# Fitting a minibinder to the NADP-binding domain of a dehydrogenase

How can a small protein cover a surface where oily side chains lie beside charged groups and exposed backbone? Burying hydrocarbon generally pays, but a polar group stripped of water needs a new hydrogen-bond partner. This is the problem posed by a site on a 6-phosphogluconate dehydrogenase NADP-binding domain-containing protein from Pseudomonadota.

Target sequence: MTTVAFIGLGNMGGPMAANLAKAGFTLRAFDLSQEALDVAKSNGCEVAFSAQEAATDADFVISMLPAGKHVRGLYVEGETPLFDVIKQSALVIDCSTIDADTARSVAAAGAEKGIGFVDAPVSGG

Starting minibinder, 63 residues: MLRIKYDEDGFSLVDDDDDEVITRFYKDENGKWMFKSKNTTVEVPLEPAKKVFLALFEAVENQ

Predicted starting complex, target first:
Amino acid sequence: MTTVAFIGLGNMGGPMAANLAKAGFTLRAFDLSQEALDVAKSNGCEVAFSAQEAATDADFVISMLPAGKHVRGLYVEGETPLFDVIKQSALVIDCSTIDADTARSVAAAGAEKGIGFVDAPVSGG
Amino acid sequence: MLRIKYDEDGFSLVDDDDDEVITRFYKDENGKWMFKSKNTTVEVPLEPAKKVFLALFEAVENQ
Repeated sequence: MTTVAFIGLGNMGGPMAANLAKAGFTLRAFDLSQEALDVAKSNGCEVAFSAQEAATDADFVISMLPAGKHVRGLYVEGETPLFDVIKQSALVIDCSTIDADTARSVAAAGAEKGIGFVDAPVSGG
Repeated sequence: MLRIKYDEDGFSLVDDDDDEVITRFYKDENGKWMFKSKNTTVEVPLEPAKKVFLALFEAVENQ
């Protein structure tokens, strides 16, 4: 069974997470908004209390965040950066629209931990 | 509008307005499955990664 963590459940991320749950993946969703978590749960996602809880043991970690500072803050910075939690066999897919330098910096940080990272921007803006 | 363009072994997410390929899942010259975006390219296993990327692109296409 494939487990997918989905971090960021805003206007695009919420529906994306719901669609992945409908496709038959175990979806562990996290957002700071309780309203977003409630919607994700109603759409078949498992909800987590933190990004770290969602990402632990996940096979894929997907993020959909507003800006590059949020992506860097999630994966690389702080006391418990997500790259310290994600297993090495996982693939990280960031769908946020962020600048090339930030994407490459986060990818390099992941690579130092043996974790694959790709940016997959899905917005035309 | 974004849409999925399928080929024999993989698929791309394409911007219909200018035919720009946004991301692509494909097999390289060495037979390895690759995911390419604007800023990164990563070797991926065929399954379950293929199913995850397809479901992700389909969610975007329906938006």

None of these binders has been made or tested; all structures and binding effects are predicted. Every change is to the binder, and the residues it touches are the target's. Each design builds on the running best, initially the starting sequence, and its changes are dropped unless it improves the prediction.

## Pro48Ile + Leu56Met

Binder Pro48, in a loop, rests on target Phe60, while helical Leu56 meets target Ile93. This variant is predicted to bind the target less favorably than the running best. No reliable pose emerges, so its contacts are unknown. Losing proline's rigidity or lengthening the side chain at 56 may disturb the helix's fit.

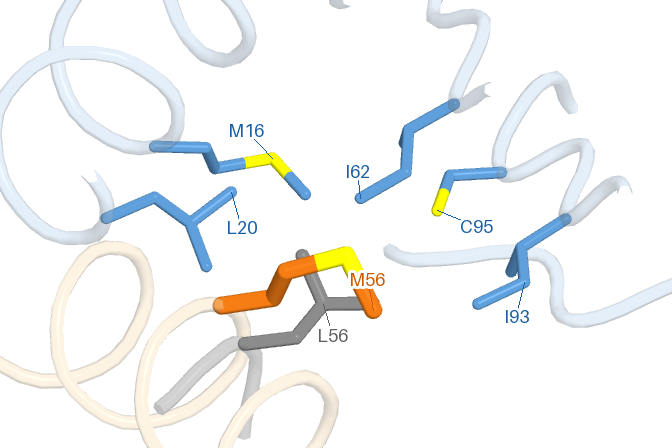
Leu56Met near target Ile62, Ile93 and Cys95, with the old side chain gray, the new one orange and target residues blue. Dashes in these pictures mark polar contacts in a single prediction; a bond that most other predictions lack is treated as absent in the text.

## Leu13Ile + Ser37Lys + Thr40Lys

Binder Leu13 grazes target Val122. On neighboring strands, Ser37 and Thr40 hydrogen-bond to target Asp119, and Thr40 also touches Val118. The changes seem to hurt predicted binding. The binder cannot be placed confidently; although lysines complement aspartate's charge, they may be too long to replace close hydrogen bonds.

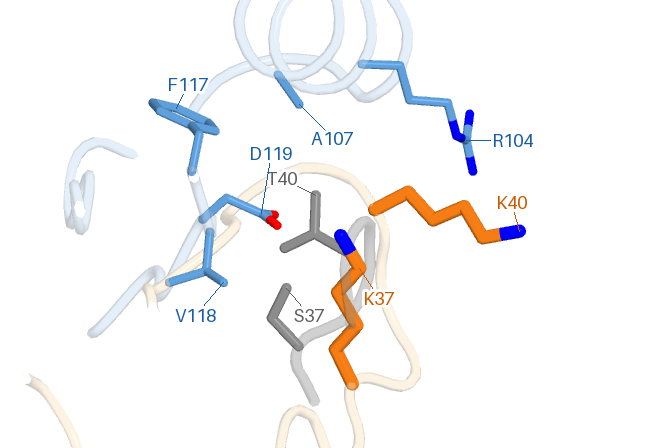
Thr40Lys + Ser37Lys laid onto the earlier pose, near target Arg104, Val118 and Asp119.

## Thr23Ser + Phe53Leu + Val60Ile

Binder strand residue Thr23 touches target Ala120. From the helix, Phe53 meets target Leu91 and Ile93, and Val60 meets Val122. The predicted binding verdict is favorable, and this becomes the running best.

Ser23 and Leu53 make lighter contacts, while Ile60 keeps Val122. Binder Ala55 gains target Phe25 and Gln63 gains Met16, as helix contacts with target Asn19 disappear. The helix may settle better against the nonpolar surface, though no single change can be credited.

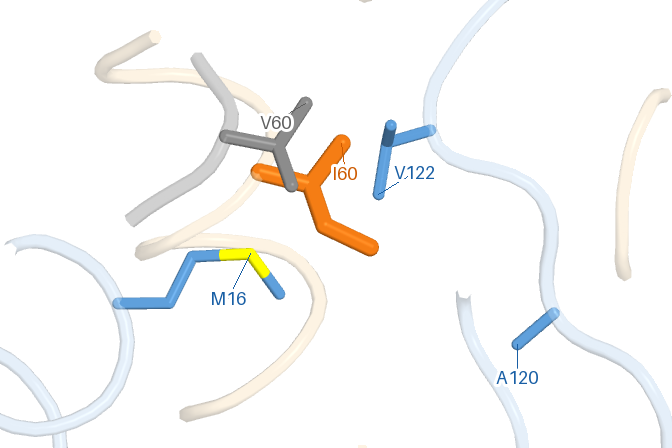
Val60Ile with target Met16, Ala120 and Val122.

## Ser37Val + Ala55Phe + Asn62Thr

Binder Ser37 bonds to target Asp119, Ala55 lies against Phe25, and Asn62 brushes Asn19. The variant is expected to bind far less favorably than the running best. Its pose is uncertain, but valine lacks serine's hydroxyl, and phenylalanine may crowd a space suited to alanine.

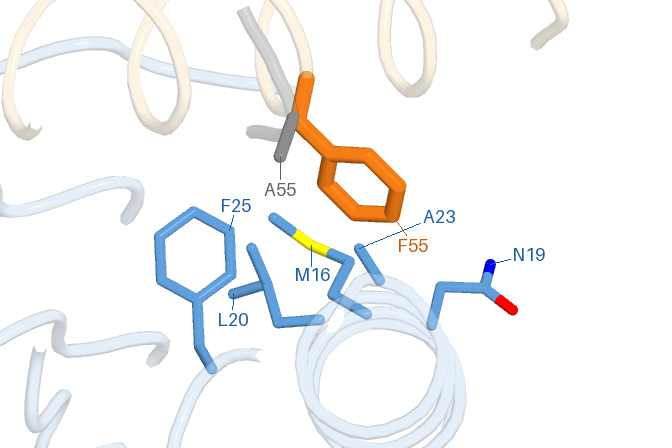
Ala55Phe with target Asn19, Leu20, Ala23 and Phe25.

## Ser37Ala + Pro48Glu

Binder Ser37 hydrogen-bonds to target Asp119, and Pro48 sits against Thr2 and Phe60. This pair seems to hurt predicted binding greatly. Glu48 bonds to Thr2, but Ala37 only skims Asp119, and binder Asn39 leaves target Ala100 and Ala103. The new bond probably cannot repay the lost hydroxyl and packing.

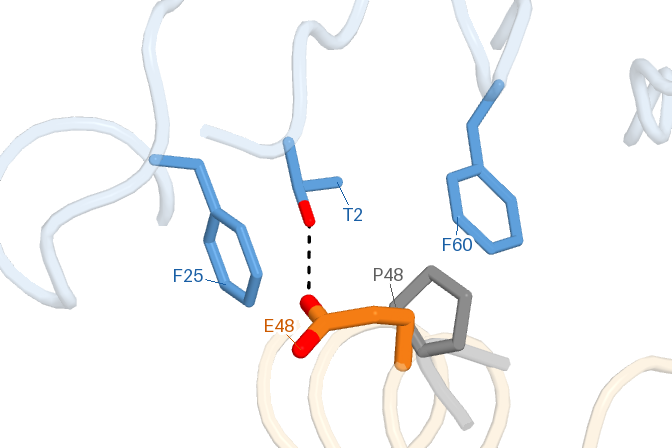
Pro48Glu with target Thr2, Phe25 and Phe60.

## Lys38Tyr + Gln63Phe

Binder loop residue Lys38 scarcely reaches target Asp119, while terminal Gln63 lies along Met12 and Met16. The computed verdict is strongly unfavorable. Aromatic rings often suit methionine, but without a trustworthy pose, contacts cannot explain this result.

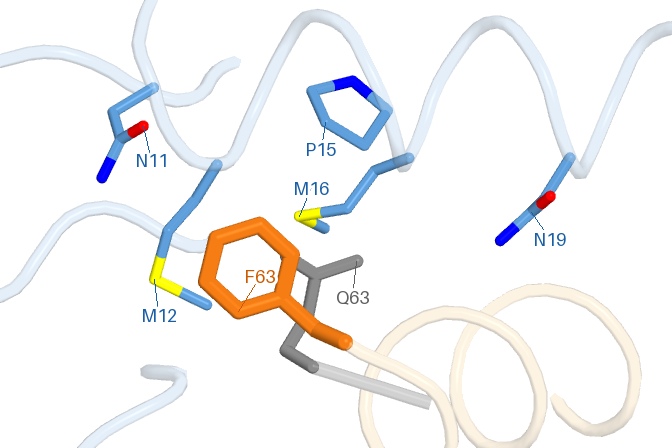
Gln63Phe with target Met12, Pro15 and Met16.

## Ile22Pro + Lys38His + Gln63Met

Binder Ile22 leans on target Pro121, Lys38 grazes Asp119, and Gln63 touches Met12 and Met16. In complex with the target, the variant is predicted to bind less favorably than the running best. Met63 keeps its methionine partners and His38 reaches Pro121, but Pro22 loses contact, and binder Thr40 loses its backbone bond to Asp119. Proline, lacking an amide hydrogen, may distort the sheet.

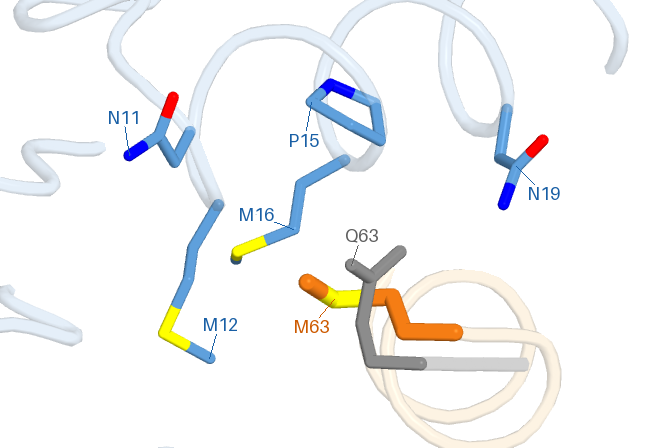
Gln63Met with target Met12, Pro15 and Met16.

## Thr40Asn + Lys51Glu

Binder Thr40 touches target Val118 and bonds to Asp119 through both side chain and backbone; Lys51 rests on target Phe25. These changes seem to help predicted binding and are carried forward.

Asn40 instead meets target Ala107 and bonds to the backbone of Phe117. Glu51 retains Phe25, and binder Phe35 trades target Ala120 for Ile93. The longer amide may suit the exposed strand backbone, though the charge reversal could also contribute.

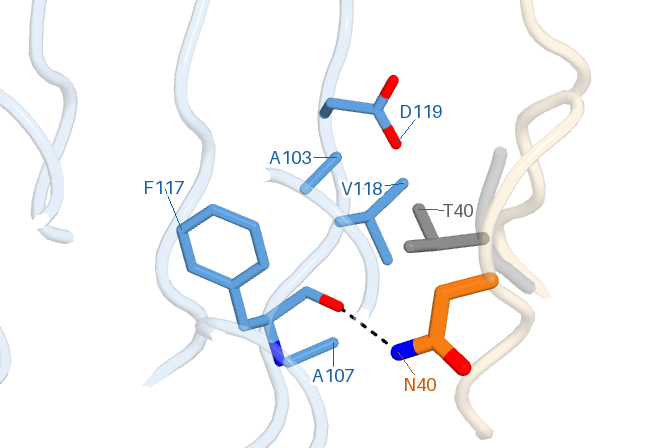
Thr40Asn with target Ala107, Phe117 and Asp119.

## Leu2Phe + Ser37Ala + Lys38Leu

Binder Leu2 contacts target Val122, Ser37 bonds to Asp119, and Lys38 brushes Arg104. Here the predicted verdict is strongly unfavorable. The pose is unresolved, but removing the Ser37 hydroxyl is again a plausible cost.

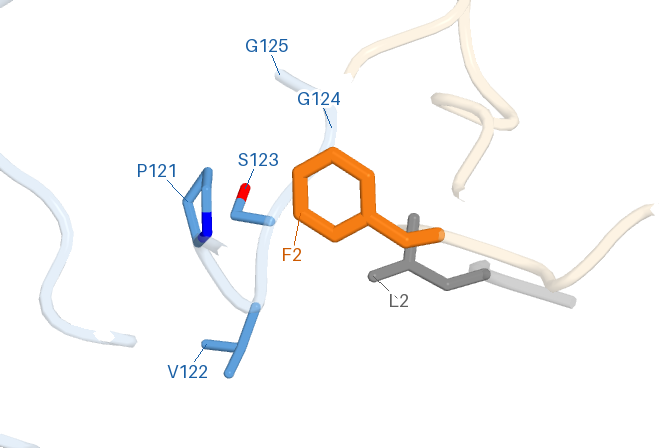
Leu2Phe laid onto the earlier pose, near target Pro121, Val122 and Ser123.

## Leu2Gln + Val44Trp

Binder Leu2 touches target Val122, and loop residue Val44 touches Leu91. The variant is computed to bind far less favorably than the running best. Gln2 bonds to the backbone of target Ser123 and Trp44 keeps Leu91, yet binder Phe35 loses Ile93 and Asn40 loses Ala107. The bulky indole may pry the sheet away.

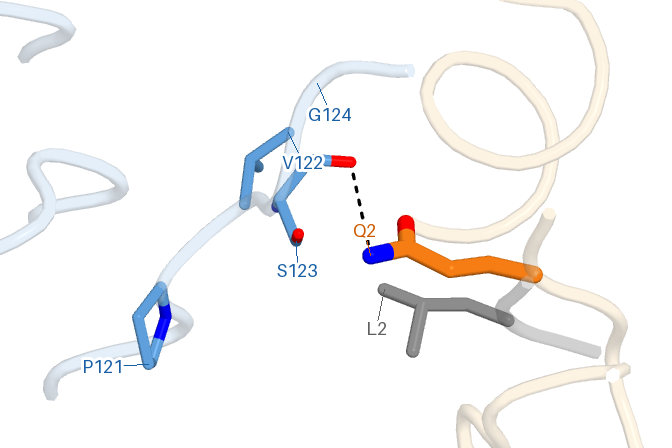
Leu2Gln with target Val122, Ser123 and Gly124.

## Ile22Val + Lys36Gln + Asn40Gln

Binder Ile22 covers target Pro121 and Gly124, Lys36 skims Val118, and Asn40 engages Ala107 and Phe117. Together, the changes seem to hurt computed binding badly. Gln40 bonds to the backbones of Ala107 and Phe117, but the binder shifts, leaving Val22 and Gln36 without steady partners. Glutamine's extra length may satisfy local bonds at the expense of the overall fit.

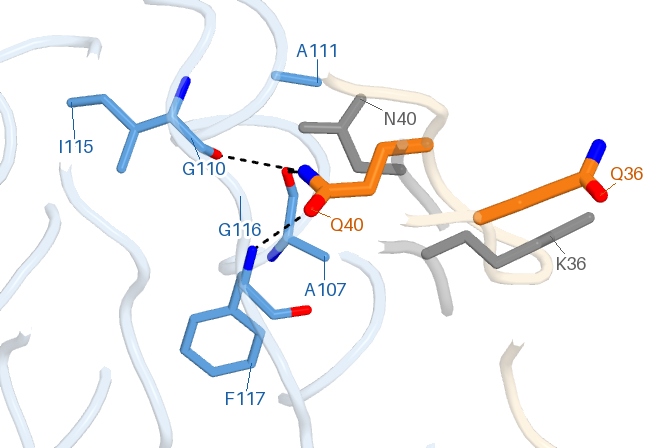
Asn40Gln + Lys36Gln near target Ala107, Gly116 and Phe117, with the old binder laid onto the new pose.

## Tyr6Phe + Ile22Ser

Binder Tyr6 has no lasting target contact, whereas Ile22 meets Pro121 and Gly124. The predicted verdict is strongly unfavorable. Ser22 disengages, the pose moves, and binder Leu2 and Phe35 lose target Val122 and Ile93, respectively. Isoleucine's bulk probably braces the binder against this loop, although Tyr6 could matter within the fold.

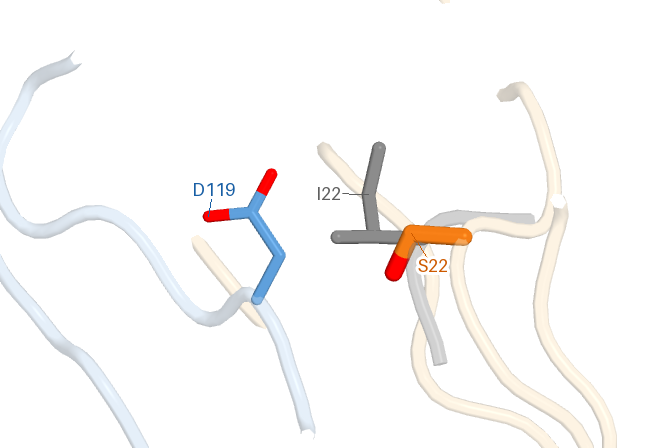
Ile22Ser and target Asp119, with the old binder laid onto the new pose.

## Leu2Ser + Pro48His

Binder Leu2 lies against target Val122, and Pro48 against Thr2 and Phe60. This variant is predicted to bind more favorably than the running best, and it takes that design's place.

Both new side chains touch the target only lightly, and binder Ser37 loses its bond to the Asp119 backbone while keeping the side-chain bond. However, binder Leu46 gains target Phe60, and Leu53 settles against Leu91 and Ile93. Replacing proline may let the loop and helix seat more closely, though Ser2's share is unknown.

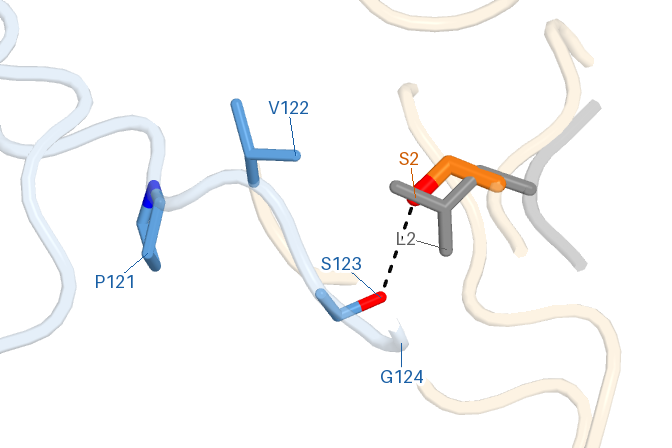
Leu2Ser with target Val122 and Ser123.

## Ala49Met + Leu56Val

On the binder helix, Ala49 meets target Phe60, and Leu56 nestles among Ile62, Ile93 and Cys95. The pair seems to hurt predicted binding severely. Met49 adds target Leu91, but Val56 exchanges leucine's partners for Leu20, and binder Asn39 loses a bond to target Arg104. Valine is probably too short for the pocket, and it generally favors helices less.

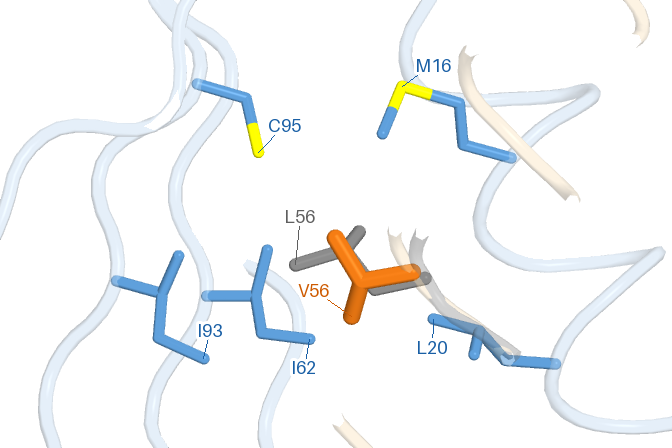
Leu56Val with target Leu20, Ile62, Ile93 and Cys95.

## Leu13Arg + Ala55Lys + Ala59Lys

Binder Leu13 grazes target Pro121, while Ala55 and Ala59 face target Phe25 and Met16. The computed verdict is strongly unfavorable. Arg13 bonds to the Pro121 backbone and Lys55 reaches Leu20 and Ala23, but Lys59 finds no stable partner and binder Ile22 loses Pro121. Long, charged side chains likely fit poorly against this close, oily surface.

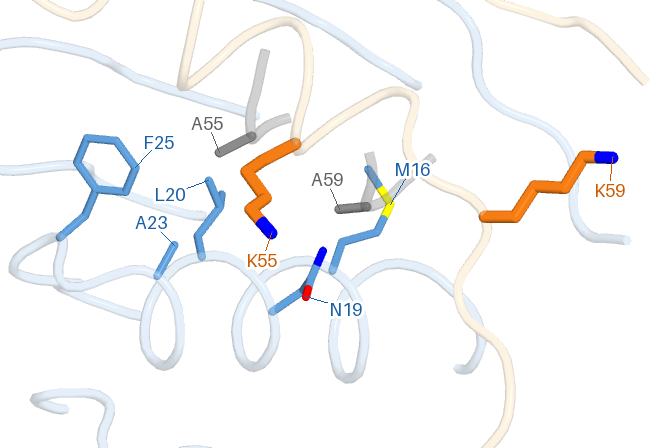
Ala55Lys + Ala59Lys with target Met16, Leu20, Ala23 and Phe25.

## Asn40Thr + Ile60Val

Both changes restore starting residues. Binder Asn40 engages target Ala107 and Phe117, and Ile60 now spans Met16 and Val122. The variant is expected to bind far less favorably than the running best. Thr40 recovers its Asp119 bonds, but Val60 misses Met16, binder Phe35 loses Ile93, and Asn39 loses its Arg104 bond. Extra bonding around the aspartate apparently cannot replace this broader fit.

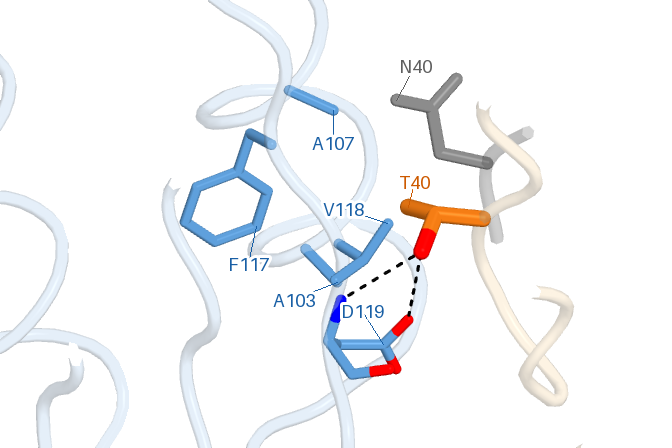
Asn40Thr with target Ala107, Phe117, Val118 and Asp119.

## Lys38Tyr + Leu46Ile + Ala49Ser

Binder Lys38 brushes target Arg104; Leu46 covers Phe60, Ala90 and Leu91; and Ala49 touches Phe60. These changes seem to hurt modelled binding greatly. The binder shifts, Ile46 only skims Leu91, and Tyr38 and Ser49 hold no steady contacts. Altered branching at 46 and added polarity at 49 may spoil the fit to this hydrophobic patch.

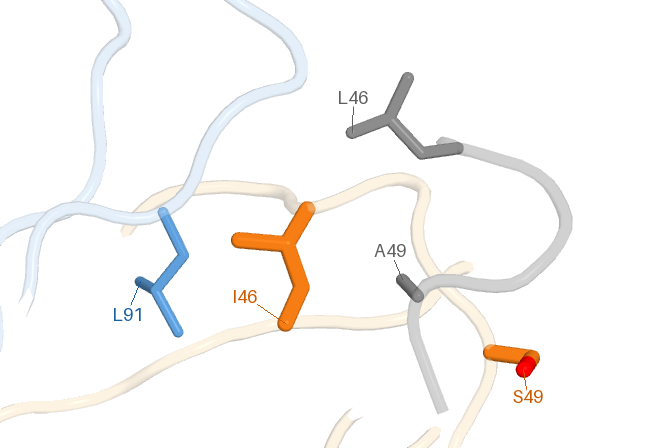
Leu46Ile + Ala49Ser near target Leu91, with the old binder laid onto the new pose.

## Phe35Met + Asn39His + Val42Ala

Binder Phe35 meets target Ile93 and Val118, Asn39 bonds to Arg104 and Asp119, and Val42 covers Gly116 and Val118. The predicted verdict is strongly unfavorable. Met35 keeps its partners, but His39 lacks asparagine's hydrogen bonds and Ala42 loses Val118. An amide's ability to donate to aspartate while accepting from arginine may be hard to replace, though lost packing could matter too.

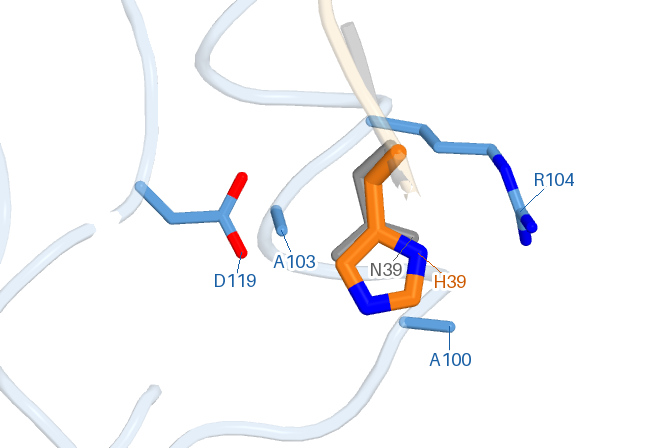
Asn39His with target Ala100, Ala103, Arg104 and Asp119.

## Leu2Ser + Thr23Ser + Thr40Asn + Pro48His + Lys51Glu + Phe53Leu + Val60Ile

The best design overall carries these changes. It is predicted to bind far better than the start, with a confidently modelled interface.

Final sequence: MSRIKYDEDGFSLVDDDDDEVISRFYKDENGKWMFKSKNNTVEVPLEHAKEVLLALFEAIENQ

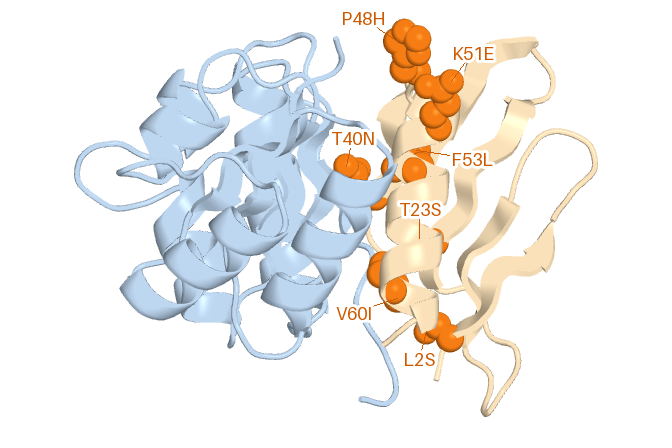
The final complex, with the target pale blue, the binder pale orange and side chains that differ from the start as orange spheres.

## What this target wants from a binder

The predictions favor closely fitted nonpolar side chains over target Phe60, Leu91, Ile93 and Val118: binder leucines at 46, 53 and 56, Phe35, and valines at 42 and 44. Along the binder helix, they favor small alanines at 49, 55 and 59, with Ile60 reaching target Met16 and Val122. Binder Ile22 supplies bulk against target Pro121.

At the polar edge, they favor short, neutral hydrogen-bonding groups on the binder: Ser37 for target Asp119, Asn39 between Arg104 and Asp119, and Asn40 for the Phe117 backbone. Binder positions 2, 48 and 51 accept serine, histidine and glutamate, respectively.

The predictions disfavor designs that replace binder Ser37 or Ile22, shorten Leu56, or put bulk or charge in place of the helix's contacting alanines. Because the changes come in groups, each preference is an inference. Across them, a new hydrogen bond seldom appears to compensate for packing lost elsewhere.